User: The target is a globin domain-containing protein from Lophotrochozoa.

Target sequence: MHERAIGYGGMADDHLPDPAPPAPTDPRLPLNARQVFKLKKSWKGIKRNMASTGVEMFVRMFRGSDDTRALFDKFRTITSEDDLRMNETLENHGSKVLEVIDDIIANFENYDDVIHTLTVTGKMHKNFRGFTPSMFWRIEDPFIRAVMLTLGDRYSDNMDVIYRILIKFILGNLEKALVAELSANST

Starting binder: MKRKKLTEEQKKELLEEAKKVMEEAKKAGIDGFDYEEFKEYVENGDLAYQVAKFYIFFIDFLIDVIKK

In silico complex, binder last:
């Protein structure tokens, strides 16, 4: 029974003359080890600007879709975009979403931990009346736009590919978990 | 599971906050939140701290929306 390396030969110790191959990424993960490294490096810019990025994402989510706009208009009493951006509840909510994504990124190499987190997170949305599994996807474009704005010139085409893979993986697993939970709870 | 585990102080914090917000939600007419289910997730270590905080804040957000 090997206890350490997956796909690395398990017992490899010293590779000083040649660069060691990157530690194997779990093949179920949607990003390879090089992409994960770049993601974590880039994400530091988001972590330093978590509140402002969260506000931008949340404002875009509430403005930007036909379904969300209808609900947003009915329940919103804030009279201007400047007041919306300064709203403490929206700031806290946006930051909390990004903190969940931060946790996923921090543990991304451990597929079982990531899937467990996404599964529990997704299934707990069963308790929000009217929330359907497809609604998770409403955050996709707002997330990408907020990250793009925060990183500015450092948001390359390669980073766009990486972030779109990441958010689709997260939202897809949240949706899958909630669909499964709602089916099981049809008892 | 290799994720950072919830501390006992974090568990206590989360359960106190969840109980308050779920009781307030019920009074506001938002039912369906199950405190004992949430408690089980927290005590079993099934829930990252950030996920638990997000969940509590989202319930609180819904209460604010309904009260308006």
């Amino acid at each position: 029974m090997h206890e350490r390396a997956i796909g690395y030969g398990g017992m490899a110790d010293d590779h000083l003359p040649d660069p060691a191959p990157p530690a194997p990424t779990d093949p179920r993960l949607p990003l390879n080890a090089r992409q994960v490294f770049k993601l974590k490096k880039s994400w530091k810019g988001i972590k330093r600007n978590m509140a402002s990025t969260g506000v931008e994402m949340f404002v875009r989510m509430f403005r930007g879709s036909d379904d969300t706009r209808a609900l947003f208009d009915k329940f919103r009493t804030i009279t201007s975009e400047d007041d919306l951006r300064m709203n403490e509840t929206l700031e806290n909510h946006g930051s909390k979403v990004l903190e969940v994504i931060d946790d996923i990124i921090a543990n991304f190499e451990n597929y079982d931990d990531v899937i467990h987190t996404l599964t529990v997170t997704g299934k707990m949305h069963k308790n929000f009346r009217g929330f359907t599994p497809s609604m998770f996807w409403r955050i996709e474009d707002p997330f990408i736009r907020a990250v793009m704005l925060t990183l500015g010139d450092r948001y390359s085409d390669n980073m766009d590919v990486i972030y779109r893979i990441l958010i689709k993986f997260i939202l897809g697993n949240l949706e899958k978990a909630l669909v499964a939970e709602l089916s099981a709870n049809s008892t | 599971m290799k994720r950072k585990k919830l501390t006992e102080e974090q568990k206590k914090e989360l359960l106190e906050e969840a109980k308050k917000v779920m009781e307030e939600a019920k009074k506001a007419g938002i039912d369906g939140f199950d405190y004992e289910e949430f408690k089980e997730y927290v005590e079993n270590g099934d829930l990252a701290y950030q996920v638990a905080k997000f969940y509590i804040f989202f319930i609180d957000f819904l209460i604010d929306v309904i009260k308006k």

Reply: Every structure and binding effect here is inferred by computation, not observed.

User: Suppose I introduce R3H and F61Q into the binder. What happens to binding?

Reply: Predicted binding decreases, so the start remains the running best. There, R3 forms a salt bridge with target D103, and F61 rests against target F62 and T89. The variant has no reliable pose, and neither mutation can be blamed alone.

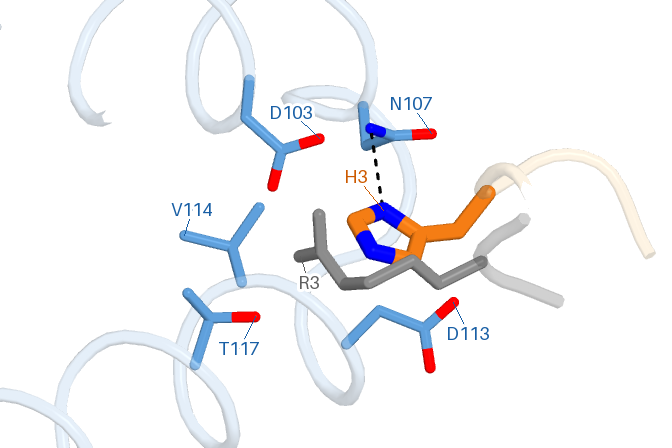
R3H near target D103, D113 and T117, with the old side chain gray, the new one orange and target residues blue. These views use one predicted model apiece and draw its polar contacts as dashes; some don't hold up in repeat predictions, and the text doesn't count them.

User: Can I order Y55L with D64Y without worrying about losing binding?

Reply: Yes, binding is expected to improve, making this the running best. In binder helix 3, L55 keeps tyrosine's contact with target M124 but gives up N127 and F128. D64 only grazes target T89, whereas Y64 lies against target M86. That added packing may help, though the mutations' effects are not separated.

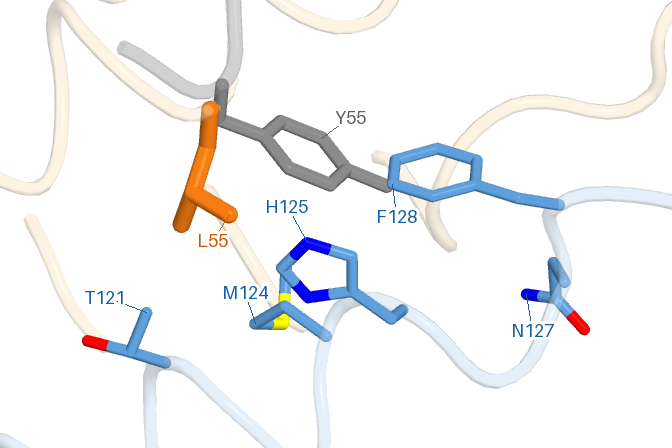
Y55L beside target M124, N127 and F128.

User: Explain briefly how D34N with E37K changes binding.

Reply: The pair sharply erodes predicted binding and is dropped. D34 has little target contact, but E37, in helix 2, forms a salt bridge with target K126. Lysine could turn that attraction into repulsion, although there is no dependable pose to check.

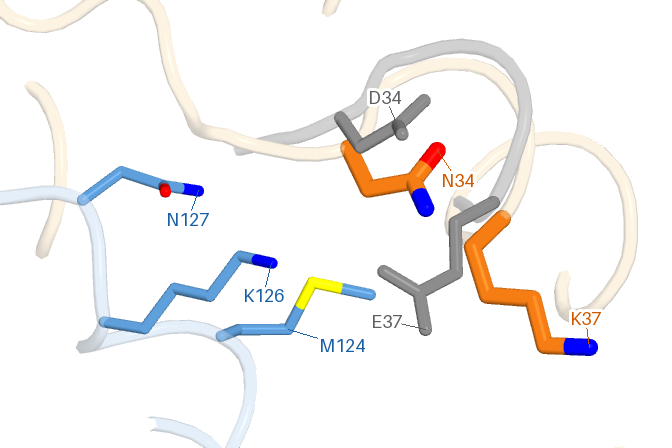
E37K and D34N near target M124, K126 and N127.

User: What happens if I introduce Y64F?

Reply: Modelled binding decreases, so Y64 stays. Both rings sit against target M86, so the contacts don't explain why the hydroxyl is preferred.

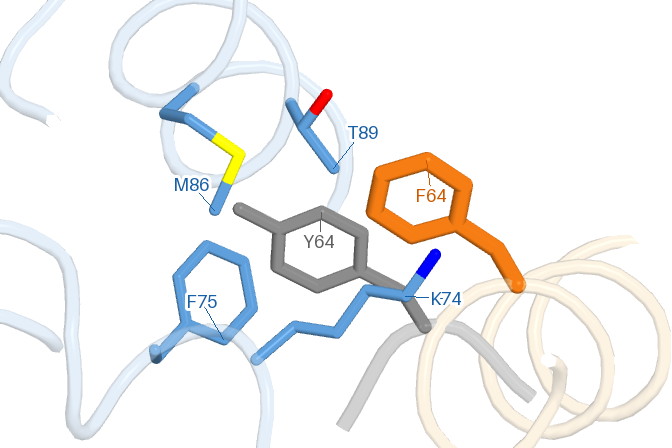
Y64F with target F75, M86 and T89.

User: Can I order F38E without losing binding?

Reply: No, binding is predicted to drop steeply, and F38 is kept. This helix 2 ring leans on target M124, while the variant finds no convincing pose. A charged carboxylate probably suits that greasy contact poorly.

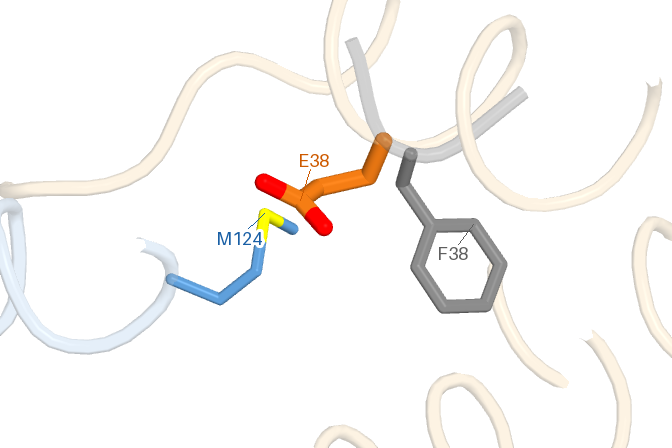
F38E beside target M124, with the variant laid onto the earlier design's pose.

User: How does R3Q change binding?

Reply: It weakens predicted binding, so R3 stays. From its loop, arginine forms salt bridges with target D103 and D113 and touches N107. Glutamine retains only the hydrogen bond to target T117, suggesting that this acidic patch rewards positive charge.

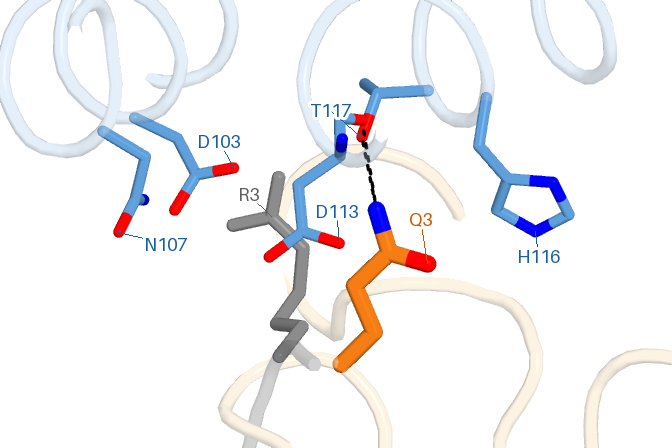
R3Q among target D103, N107, D113 and T117.

User: Say I introduce F33L and K53S. What happens?

Reply: Computed binding decreases, and neither is kept. Loop residue 33 still meets target F128 but trades M124 for N127. S53, in helix 3, preserves the contact with target K96 and adds a hydrogen bond to it. Losing the aromatic ring may outweigh that bond, but either mutation could be responsible.

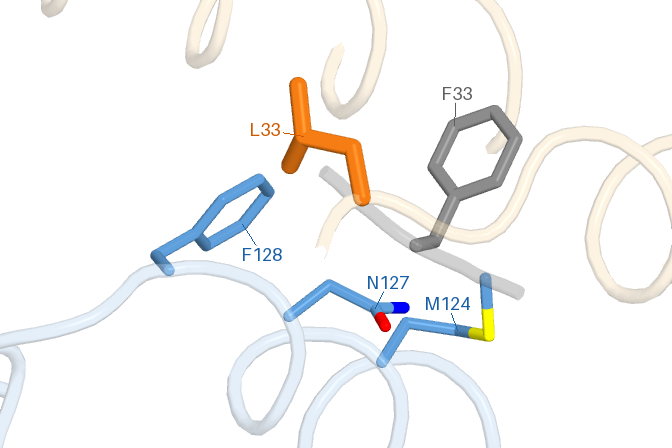
F33L near target M124, N127 and F128.

User: Is V51R safe to order?

Reply: No, expected binding falls a long way, so V51 remains. This helix 3 valine nestles against target V100 and T121. The variant cannot be placed reliably, plausibly because a long, charged side chain does not fit that small site.

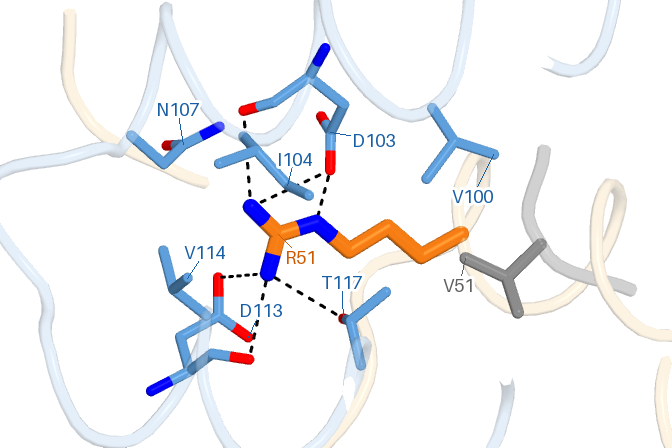
V51R with target V100, D103 and T117.

User: Briefly, how does F54Y change binding?

Reply: It boosts predicted binding and joins the running best. The helix 3 ring keeps its packing against target K96, V97, V100 and H125, and gains a hydrogen bond to H125. The hydroxyl seems to add a polar interaction without sacrificing fit. Elsewhere, binder Y64 gains a hydrogen bond to the backbone of target M86.

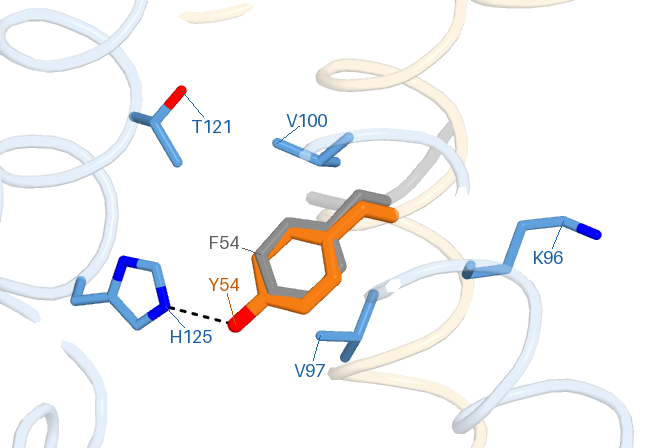
F54Y among target K96, V97, V100 and H125.

User: What happens to binding with E37A?

Reply: It decreases greatly in the prediction, so E37 stays. Alanine loses the salt bridge to target K126 and only brushes M124, while binder Y41 loses a hydrogen bond to target K123. Glutamate's charge and reach both appear useful, despite the like charge of target E181 nearby.

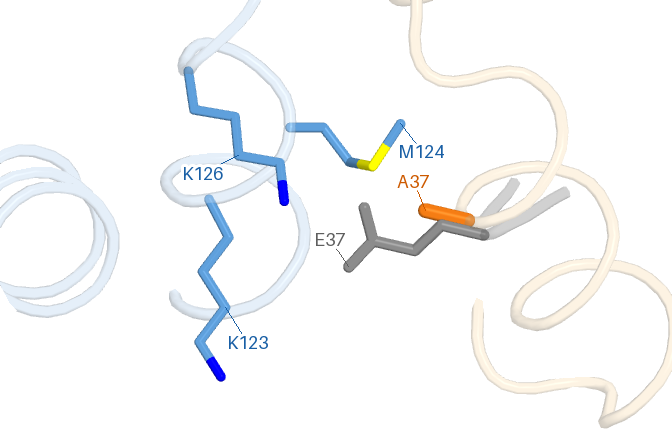
E37A beside target K123, M124 and K126.

User: Can I order Y54T with F58W and keep binding?

Reply: No, a large loss is predicted, and both are discarded. In the running best, Y54 hydrogen-bonds to target H125, and F58, a turn along the helix, meets target F128 and F131. Threonine may leave a gap and tryptophan may crowd its site, but without a trustworthy pose these are guesses.

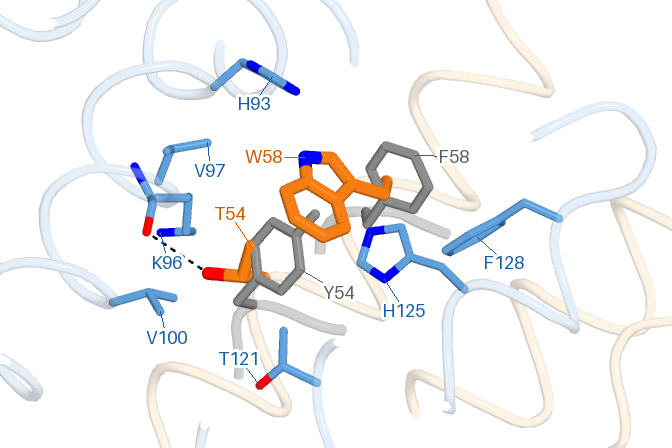
Y54T and F58W near target H93, V97, H125 and F128.

User: Explain how F33R with Y64L changes binding.

Reply: Together they severely erode modelled binding, so neither carries forward. F33 touches target M124 and F128, whereas R33 finds no stable partner. L64 meets target K74, giving up tyrosine's packing on R85 and M86 and its hydrogen bonds to the D82 and M86 backbone. Binder F38 also loses target M124, so the damage may come from several places.

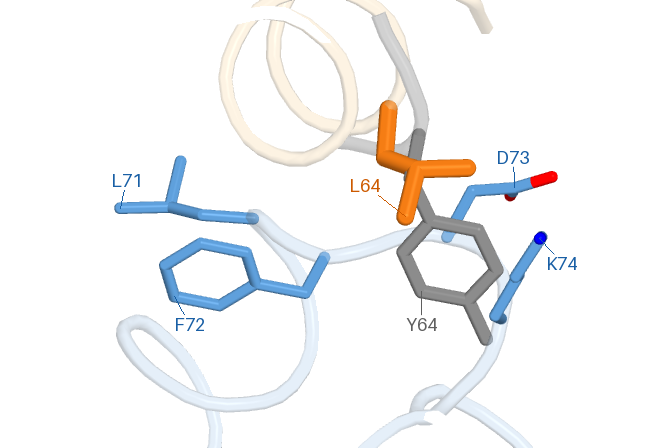
Y64L near target F72 and K74, with the old binder laid onto the new pose.

User: If I introduce Y41W and L55I, what happens?

Reply: Predicted binding decreases, leaving the running best unchanged. In helix 2, W41 keeps target V120 and gains H116, but loses M124 and the hydrogen bond to K123. I55 adds target V120 to its M124 contact. The pose shifts, and binder F33 leaves target M124 and F128 for N127, so the cost may lie in that wider rearrangement.

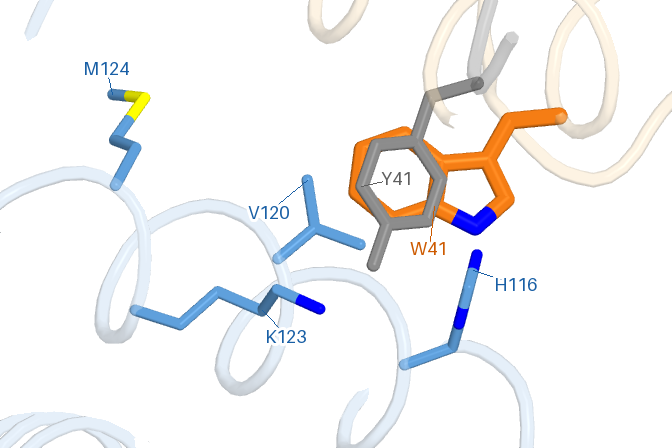
Y41W with target H116, V120, K123 and M124.

User: Can I order F57S without worrying about binding?

Reply: Yes, binding is predicted to improve, and this becomes the running best. In helix 3, F57 lies against target N92, H93 and K96, with a backbone hydrogen bond to H93. Serine keeps the K96 contact and hydrogen-bonds to H93. A small polar residue may suit these polar neighbours better, even though binder Y64 loses its hold on target M86.

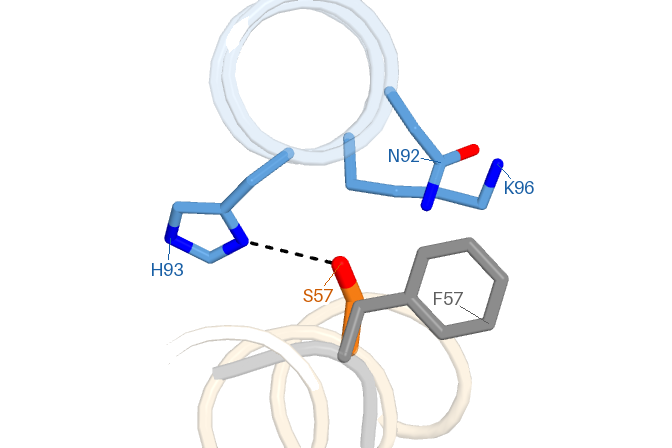
F57S beside target N92, H93 and K96.

User: In short, how do D31K and F61L change binding?

Reply: They leave predicted binding about as it is and are not adopted. Loop residue 31 loses its salt bridge to target R129, while residue 61 keeps target H93 and swaps F75 and L90 for T89. New packing of binder Q50 on target V100, and binder S57 on target H93, may compensate.

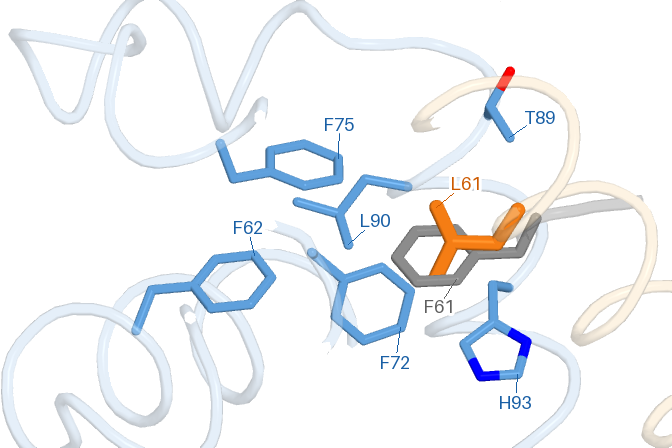
F61L among target F75, T89, L90 and H93.

User: Which design is best overall?

Reply: The one carrying F54Y, Y55L, F57S and D64Y, which has a confidently modelled interface and is predicted to bind far better than the start.

Final binder: MKRKKLTEEQKKELLEEAKKVMEEAKKAGIDGFDYEEFKEYVENGDLAYQVAKYLISFIDFLIYVIKK

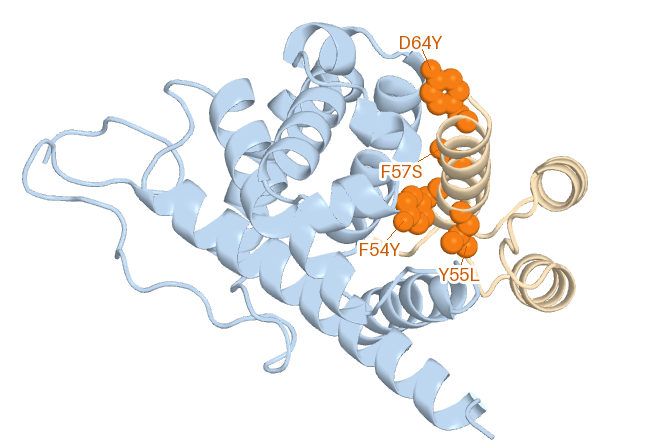
The final complex, target pale blue and binder pale orange, with side chains that differ from the start as orange spheres.

User: What does this target want from a binder?

Reply: The predictions favor a hydrophobic core flanked by matching charges. Binder F33, F38, Y41 and L55 gather around target M124, compact V51 sits against target V100 and T121, and F58 meets target F128. Around them, binder R3 pairs with target D103 and D113, and binder E37 with target K126.

They also favor well-placed hydroxyls on the binder: tyrosine over phenylalanine at 54, where it reaches target H125, tyrosine again at 64, and serine at 57 beside target H93.

They argue against glutamate at 38, arginine at 51, and removing the charge at 3 or 37. Replacing the rings at 33, 41 or 58, or shrinking 54, also looks unfavorable, though that evidence comes only from paired mutations.